Engineer: This site mixes greasy side chains with acidic and basic ones, so how does an antibody cover it without burying an unpaired charge? The target is a LAGLIDADG homing endonuclease domain protein from a marine sediment metagenome.

Its sequence is: MVNNDYIRGYFDAHGYIYSTKRPSGALRWRIIFQDQDRSQIGRAHTFLTDEGYHPGIYPRKDKGLLFGPRNVQKIIITRQAELKRFIKEIGTERPEMQERFSQFLIDKGVAVV

The starting Fv is: VH: DVKLQESGGGLVQPGGSLKLSCAASGFTFSSYEMSWVRQTPEKRLEWVAYINSDGGSTYYPDTVKGRFTISRDNAKNTLYLQMNSLKEDTAMYYCARISIFEKNVKIFDVWGAGTTVTVSS VL: DIQMTQSPSSLSASLGGKVTITCKASQDISNYLAWYQHKPGKGPRLLIHYASTLQPGIPSRFSGSGSGRDYSFSISNLEPEDIATYYCLQVYNGVTFGGGTKLEIK

The predicted pose of the binder on its target:
Amino acid sequence: MVNNDYIRGYFDAHGYIYSTKRPSGALRWRIIFQDQDRSQIGRAHTFLTDEGYHPGIYPRKDKGLLFGPRNVQKIIITRQAELKRFIKEIGTERPEMQERFSQFLIDKGVAVV
Amino acid sequence: DVKLQESGGGLVQPGGSLKLSCAASGFTFSSYEMSWVRQTPEKRLEWVAYINSDGGSTYYPDTVKGRFTISRDNAKNTLYLQMNSLKEDTAMYYCARISIFEKNVKIFDVWGAGTTVTVSS
Amino acid sequence: DIQMTQSPSSLSASLGGKVTITCKASQDISNYLAWYQHKPGKGPRLLIHYASTLQPGIPSRFSGSGSGRDYSFSISNLEPEDIATYYCLQVYNGVTFGGGTKLEIK
Repeated sequence: MVNNDYIRGYFDAHGYIYSTKRPSGALRWRIIFQDQDRSQIGRAHTFLTDEGYHPGIYPRKDKGLLFGPRNVQKIIITRQAELKRFIKEIGTERPEMQERFSQFLIDKGVAVV
Repeated sequence: DVKLQESGGGLVQPGGSLKLSCAASGFTFSSYEMSWVRQTPEKRLEWVAYINSDGGSTYYPDTVKGRFTISRDNAKNTLYLQMNSLKEDTAMYYCARISIFEKNVKIFDVWGAGTTVTVSS
Repeated sequence: DIQMTQSPSSLSASLGGKVTITCKASQDISNYLAWYQHKPGKGPRLLIHYASTLQPGIPSRFSGSGSGRDYSFSISNLEPEDIATYYCLQVYNGVTFGGGTKLEIK
């Protein structure tokens, strides 16, 4: 049931790739999933772990509103090889995330298709 | 080619019932939270129902709670709104997809063209 | 409940010009605000989320700004396709739309 196609849909609905600038000026990239639903994010974390990824999991600290600012449970992938693997094997159907994936690959010297 | 298409609108008498449908295509419907939003004759937009991705959680404003039921069939890529005990509910009803952005911002990012419900006296 | 006061209710402007629409919330909404374009016979179109983040494919002549309770939306270099009604939406606590602004181009 949980497979790469499921994770692509889940990323599209609940995820993003993000970069921050280190003091050195280098970019640090991360793939993040966020969800209030512990069972959905837990299934994603288990699948990614079983597939050999090293996602961190960060529990929410309090309840949140349905709409509004709230702490959510997150899973985060930070290893560069795993980001490249995610892009290649899972990918995204969201145009904004496709652009960000391309920016990551350019930053790491990988040809963009 | 993400698309939402509502159907099932029409004319109903006060106290009557109506069921709306929304067909989804071009995206993984089962991964997305969904809502119904309506536009009144006065052109005000009002949220009327929310459902999470697997259908396990639903929420309604007080104005429709107990009268409206949102549901989904993920195998058919279809969202539903069962409306009972209709009264001041004349509006254009929109199906809306929810995406979650950075900082946990939930936003209706894709809408259908709507279906009209008229409750006549 | 958070109330959203959108101004003006209608406005008219010339092609190539600039317009600004405002929304004021009854309390701080911490940039949990979106802007929509709505044309007859179509569903609303998301332009901006989180007060200032432009959606993919939306021209850069659309912009949003503000914080706290006070938010602004601007369209520069007005084109005929910009004829529409515009709505703000807060999603900080519950869901509340502004009353809308009908834009006409003369």

Analyst: Every structure and outcome here is a computed estimate, and none has been measured. Numbering runs sequentially along each chain. Each candidate is built on the incumbent, the best design so far, and compared with it.

Engineer: What does heavy I100E+N104D do?

Analyst: Predicted affinity is much lower. In CDR-H3, heavy Ile100 rests against target His14 and Gln34, while heavy Asn104 grazes that glutamine. The candidate has no reliable placement, so the cost of putting acids here is only a possible explanation.

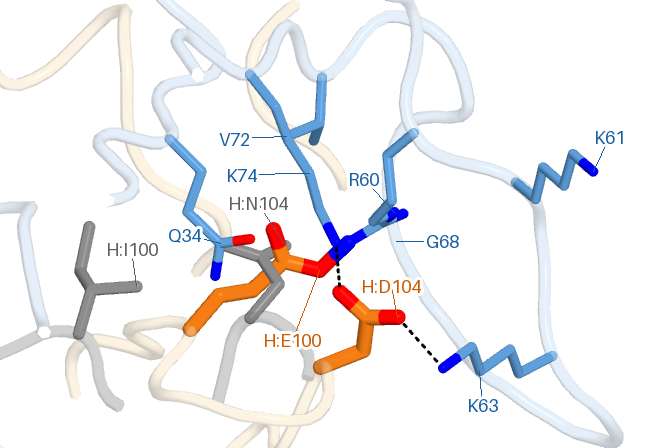
Heavy I100E+N104D with target Gln34, Arg60 and Lys74, old side chains in gray, new in orange and target residues in blue. Throughout, dashed lines are the polar contacts of just the one model drawn; the text follows the consensus of the predictions, so the two can differ.

Engineer: And heavy Y59I+N104Q?

Analyst: It scores below the starting design. Heavy Tyr59 in CDR-H2 lies against target Leu66, and isoleucine may offer too little flat surface. The binding mode becomes uncertain, however, and the longer amide at heavy 104 could also be responsible.

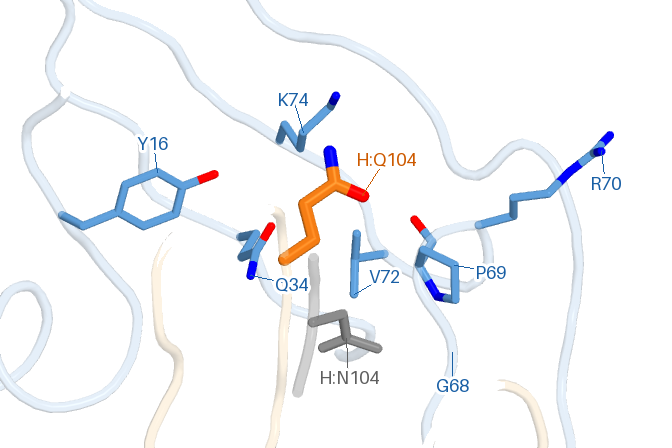
Heavy N104Q with target Tyr16, Gln34 and Arg70.

Engineer: How does heavy S31E with light G94L fare?

Analyst: The pair is predicted to be severely damaging. Heavy Ser31 skims target Gly9, Tyr10, Ala13 and His14, and light Gly94 has no stable contact. Larger residues may crowd these spots, though no dependable structure emerges to show it.

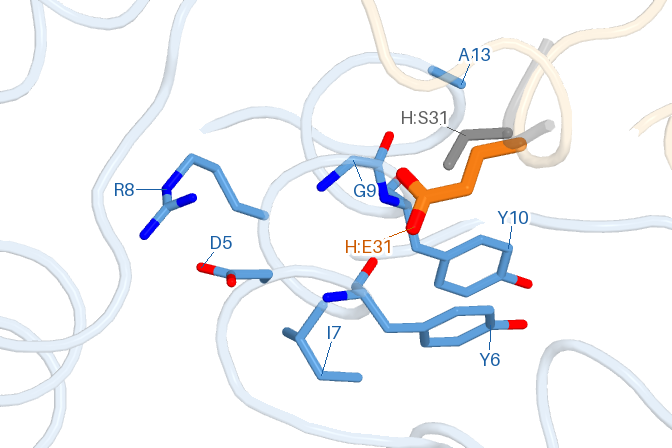
Heavy S31E, overlaid on the earlier pose, with target Gly9, Tyr10 and Ala13.

Engineer: What about heavy Y32L with light P56S?

Analyst: It scores far below the incumbent, with no trustworthy pose. The heavy Tyr32 ring covers target Asp12 and Ala13, and the light Pro56 ring meets target Glu96. Losing either could loosen the fit.

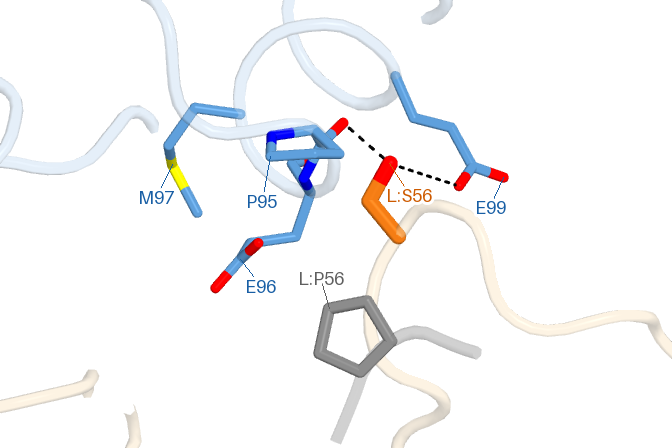
Light P56S with target Pro95, Glu96 and Glu99.

Engineer: Take heavy Y32F with light Q55R.

Analyst: Predicted affinity is higher, and this becomes the incumbent. Heavy Phe32 keeps the packing on target Asp12 and Ala13 without a hydroxyl. Light Gln55 has no lasting contact, whereas arginine lies along target Glu96 and forms a salt bridge. Heavy Lys106 and the light Gly94 backbone also engage target Leu66. The charge pair is a plausible cause, but neither mutation is isolated.

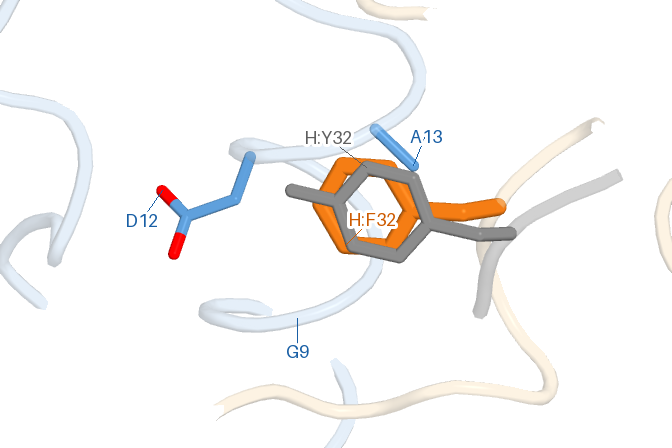
Heavy Y32F with target Gly9, Asp12 and Ala13.

Engineer: What follows from heavy S31P+R97S?

Analyst: It is predicted to be tolerated, and the incumbent stays. Heavy Pro31 retains serine's backbone hydrogen bond to target His14 and adds packing on Tyr6, Gly9 and Tyr10. Heavy 97 loses a faint contact with target Arg94, and light Arg55 stops packing against target Glu96. Gains and losses may cancel.

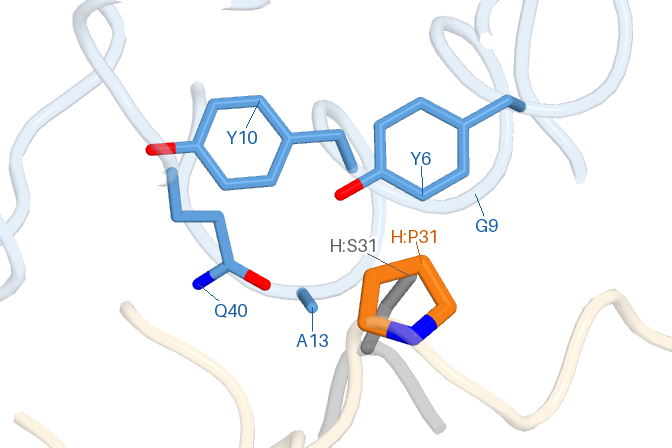
Heavy S31P with target Tyr6, Gly9 and Tyr10.

Engineer: And heavy Y59H with light Y92W?

Analyst: It scores level with the incumbent and is not kept. Heavy Tyr59 now sits against target Phe67, and histidine does likewise, suggesting another ring can serve. Light 92 goes from brushing target Gly64 and Leu65 to leaning on Lys63, without evident benefit.

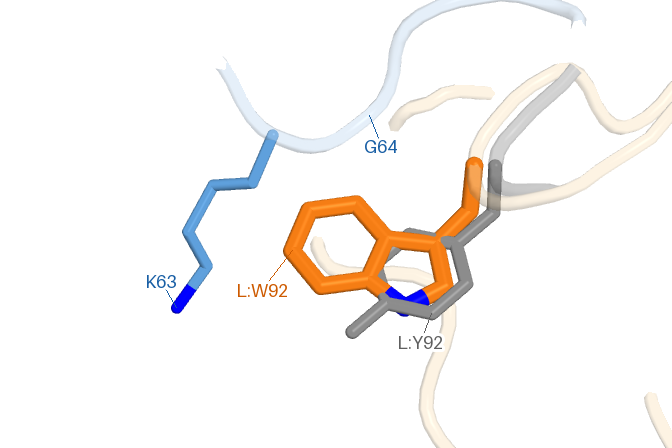
Light Y92W with target Lys63 and Gly64.

Engineer: What happens with heavy S30T+D54E?

Analyst: Predicted affinity is about unchanged, so the incumbent holds. Heavy Glu54 reaches target Gln40 and pairs with Arg43, yet stays near Asp37, as the aspartate does. Heavy 30 loses its slight touch on target Gln40, and the light Gly94 backbone bond disappears. A new salt bridge need not bring a net gain.

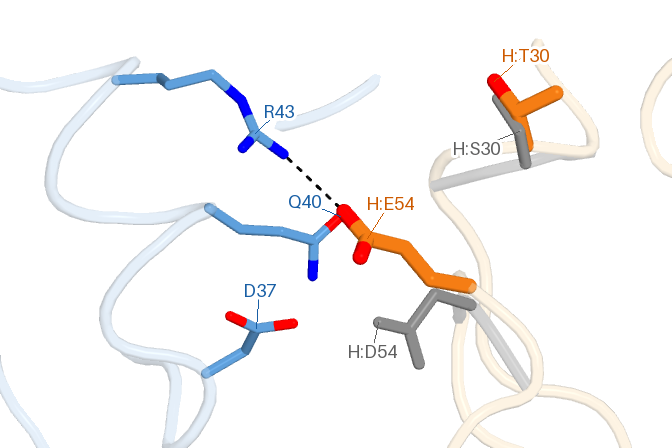
Heavy S30T+D54E with target Asp37, Gln40 and Arg43.

Engineer: How about heavy Y59W+I100Q?

Analyst: This pair is predicted to be advantageous and is carried forward. Heavy Trp59 presents a broader ring to target Phe67. Heavy Gln100 preserves isoleucine's packing on target His14 and Tyr16 and its backbone bond to Arg94, adding contact with Gln34 and a backbone-to-backbone bond with Ala13. Heavy Lys106 leaves target Leu66. A neutral amide may suit this polar patch, although the tryptophan could contribute too.

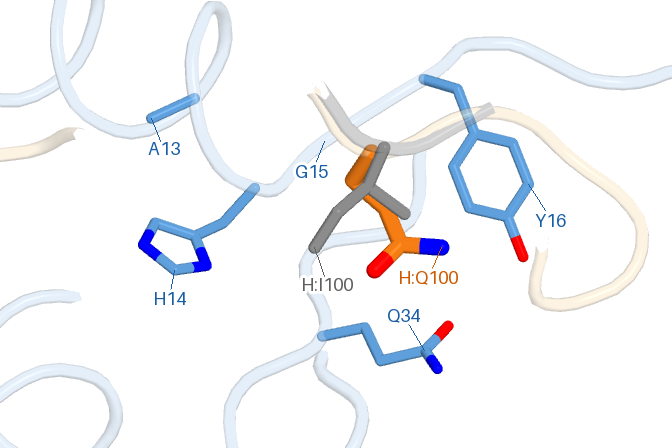
Heavy I100Q with target Ala13, His14, Tyr16 and Gln34.

Engineer: What does heavy Q100E+N104D give?

Analyst: It scores far below the incumbent. Heavy Glu100 keeps glutamine's contacts and adds a hydrogen bond to target Gln34. Heavy Asp104, like asparagine, bonds to that residue, and it pairs with target Lys74, but it puts negative charge beside target Asp62. Repulsion and the cost of stripping water from acids may outweigh the new bonds.

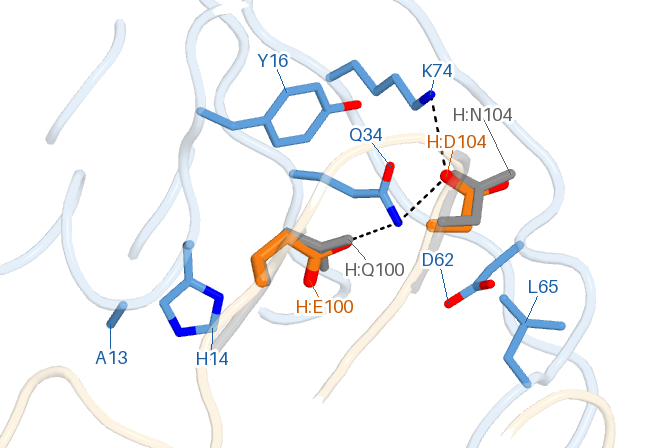
Heavy Q100E+N104D with target Gln34, Asp62 and Lys74.

Engineer: And heavy S53M+F101D?

Analyst: Predicted affinity is sharply lower, and the complex is too uncertain to inspect. Heavy Ser53 hydrogen-bonds to target Gln40, which methionine's side chain is poorly equipped to do. Heavy Phe101 lies against target Glu96, where aspartate could be repelled.

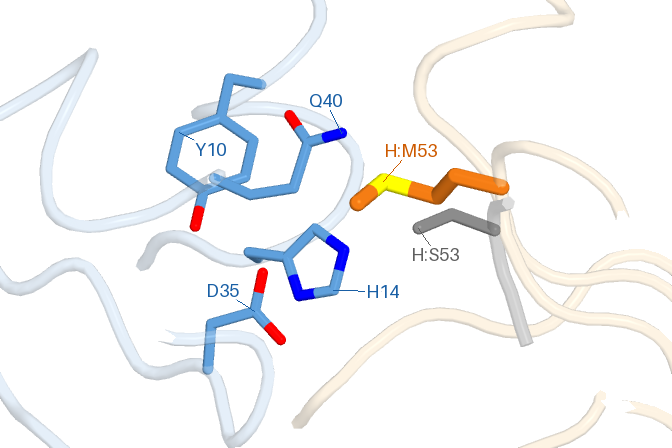
Heavy S53M with target Tyr10, His14 and Gln40.

Engineer: Consider heavy N104R with light H49M.

Analyst: The prediction is a large loss of affinity. Heavy Arg104 keeps the bond to target Gln34 and pairs with Asp62, but approaches the positive Arg60 and Lys74. In the framework, light 49 trades a glancing contact with target Arg100 for packing on Glu96. Heavy Gln100 also loses target Gln34. With both charges nearby, heavy 104 may do best neutral.

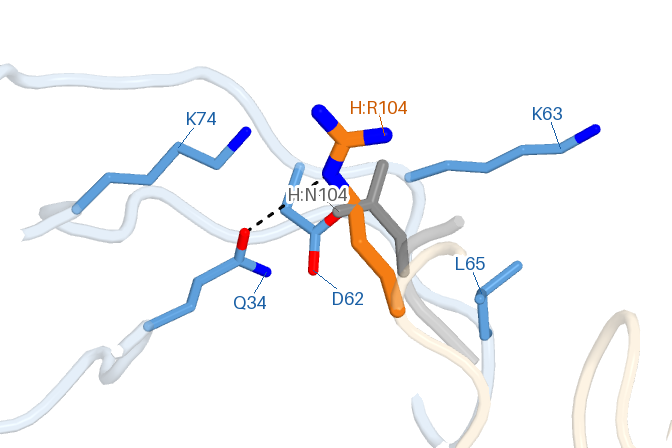
Heavy N104R with target Gln34, Asp62 and Lys74.

Engineer: What of heavy F32H+S35R?

Analyst: It is predicted to be very damaging, and no clear pose forms. Histidine puts a more polar ring where heavy Phe32 covers target Asp12 and Ala13. Heavy Ser35 has no steady target contact, so arginine there might disturb the antibody itself.

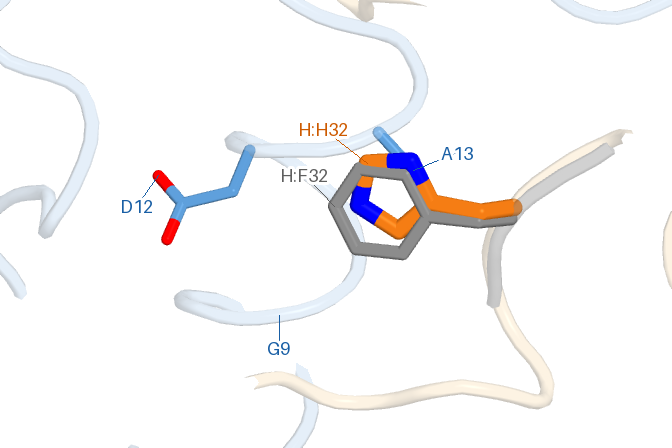
Heavy F32H, overlaid on the earlier pose, with target Gly9, Asp12 and Ala13.

Engineer: And heavy T28S+F101R?

Analyst: It scores far below the incumbent, without a dependable placement. Heavy Thr28 only brushes target Gly9, making the loss of heavy Phe101 against target Glu96 the likelier cause. An opposite charge may be no substitute for the ring's shape.

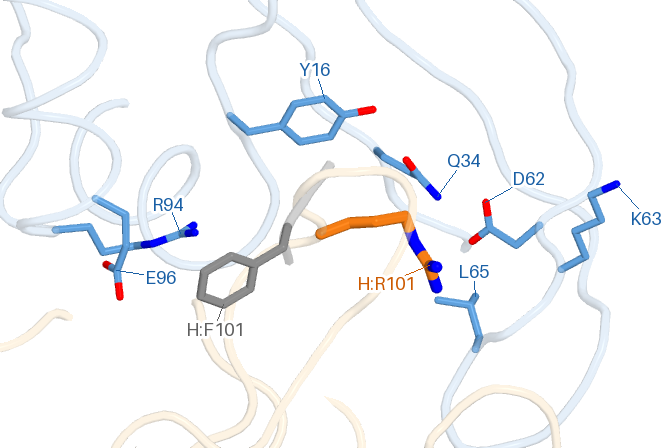
Heavy F101R, overlaid on the earlier pose, with target Tyr16, Arg94 and Glu96.

Engineer: How does heavy G56S+V105Q compare?

Analyst: Predicted affinity is higher, making it the incumbent. Neither position touches the target steadily before or after, and heavy Ser53 loses its bond to target Gln40. The contacts do not explain the gain.

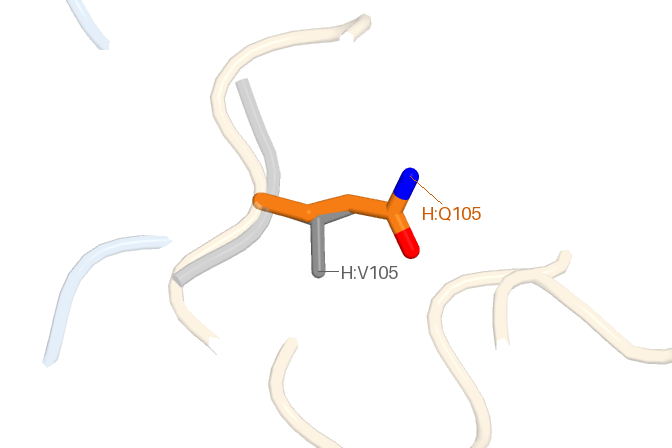
Heavy V105Q, with no target residue near enough to draw.

Engineer: What about heavy F32L with light G94W?

Analyst: Predicted affinity is far lower, and the docking is uncertain. Leucine removes the heavy Phe32 ring from target Asp12 and Ala13. Light Gly94 now bonds backbone to backbone with target Leu65, a close approach that tryptophan may obstruct.

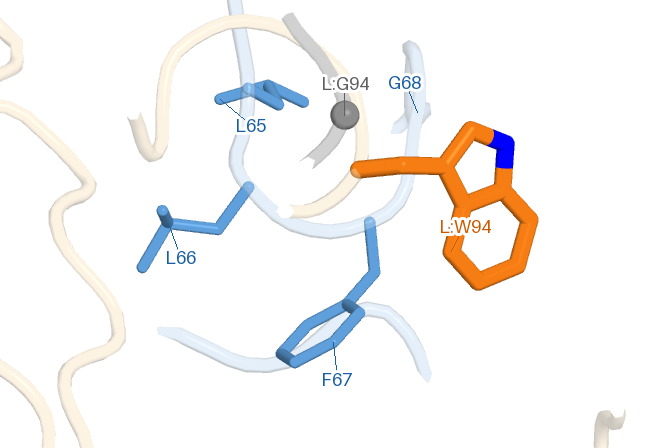
Light G94W with target Leu65, Leu66 and Phe67.

Engineer: And heavy F101L with light R55G?

Analyst: Together they are predicted to be highly damaging. Both original residues press on target Glu96; leucine merely grazes it, and glycine gives up the packing and salt bridge. Heavy Glu102 also loses its pairing with target Arg100. New contacts from heavy Tyr50 and Lys103 apparently cannot compensate.

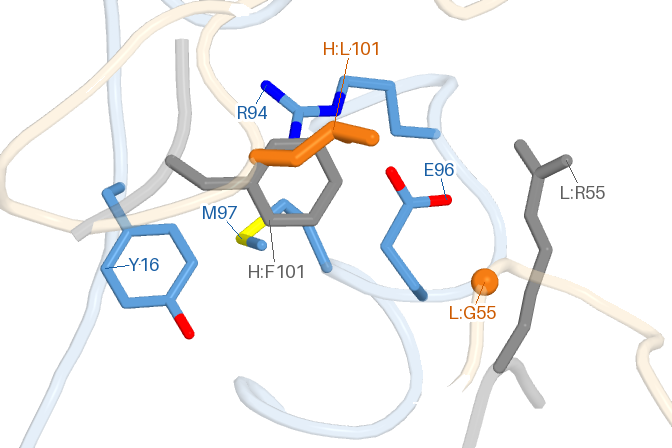
Heavy F101L and light R55G with target Tyr16, Arg94 and Glu96.

Engineer: What does heavy Q100E+F101L do?

Analyst: It scores far below the incumbent. Heavy Glu100 gains a hydrogen bond to target Gln34 and a salt bridge to Arg70, but leaves Tyr16. Heavy Leu101 hardly reaches target Glu96, light Arg55 stops packing there, and heavy Trp59 loses target Phe67. Lost packing probably outweighs the added polar contacts.

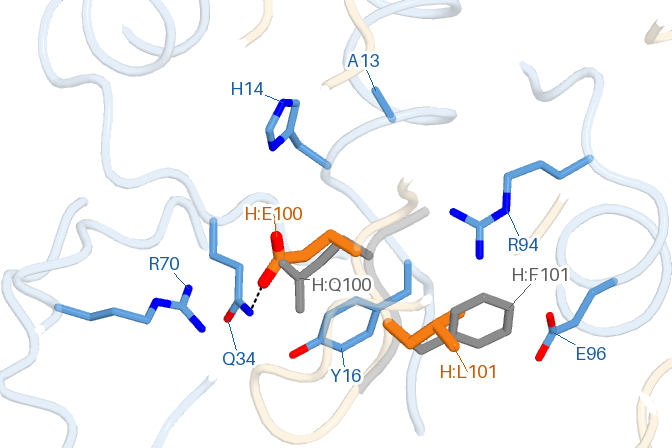
Heavy Q100E+F101L with target Gln34, Arg70 and Glu96.

Engineer: Which design comes out best?

Analyst: The one carrying heavy Y32F+G56S+Y59W+I100Q+V105Q and light Q55R. Its predicted affinity is far higher than the starting design's, with a confidently modelled interface.

Its sequence is: VH: DVKLQESGGGLVQPGGSLKLSCAASGFTFSSFEMSWVRQTPEKRLEWVAYINSDGSSTWYPDTVKGRFTISRDNAKNTLYLQMNSLKEDTAMYYCARISQFEKNQKIFDVWGAGTTVTVSS VL: DIQMTQSPSSLSASLGGKVTITCKASQDISNYLAWYQHKPGKGPRLLIHYASTLRPGIPSRFSGSGSGRDYSFSISNLEPEDIATYYCLQVYNGVTFGGGTKLEIK

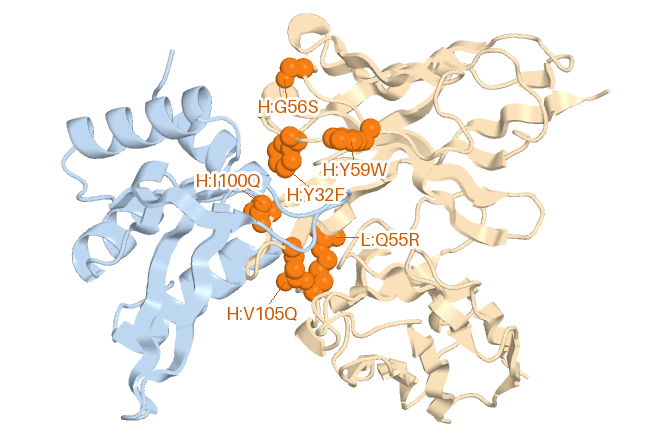
The final complex, target pale blue and binder pale orange, with changed side chains as orange spheres.

Engineer: So what does this target want?

Analyst: The predictions favor aromatic rings at heavy 32 over target Asp12 and Ala13, at heavy 59 against target Phe67, and at heavy 101 against target Glu96. That glutamate also takes light Arg55 and Pro56, while heavy Glu102 pairs with target Arg100. Neutral amides at heavy 100 and 104 suit the patch around target Gln34, and glycine at light 94 lets the backbone meet target Leu65.

Since mutations come in pairs, individual preferences remain inferences. The predictions argue against acid at heavy 100, either charge at heavy 104, bulk at light 94, and giving up those rings, even when a candidate offers a new salt bridge.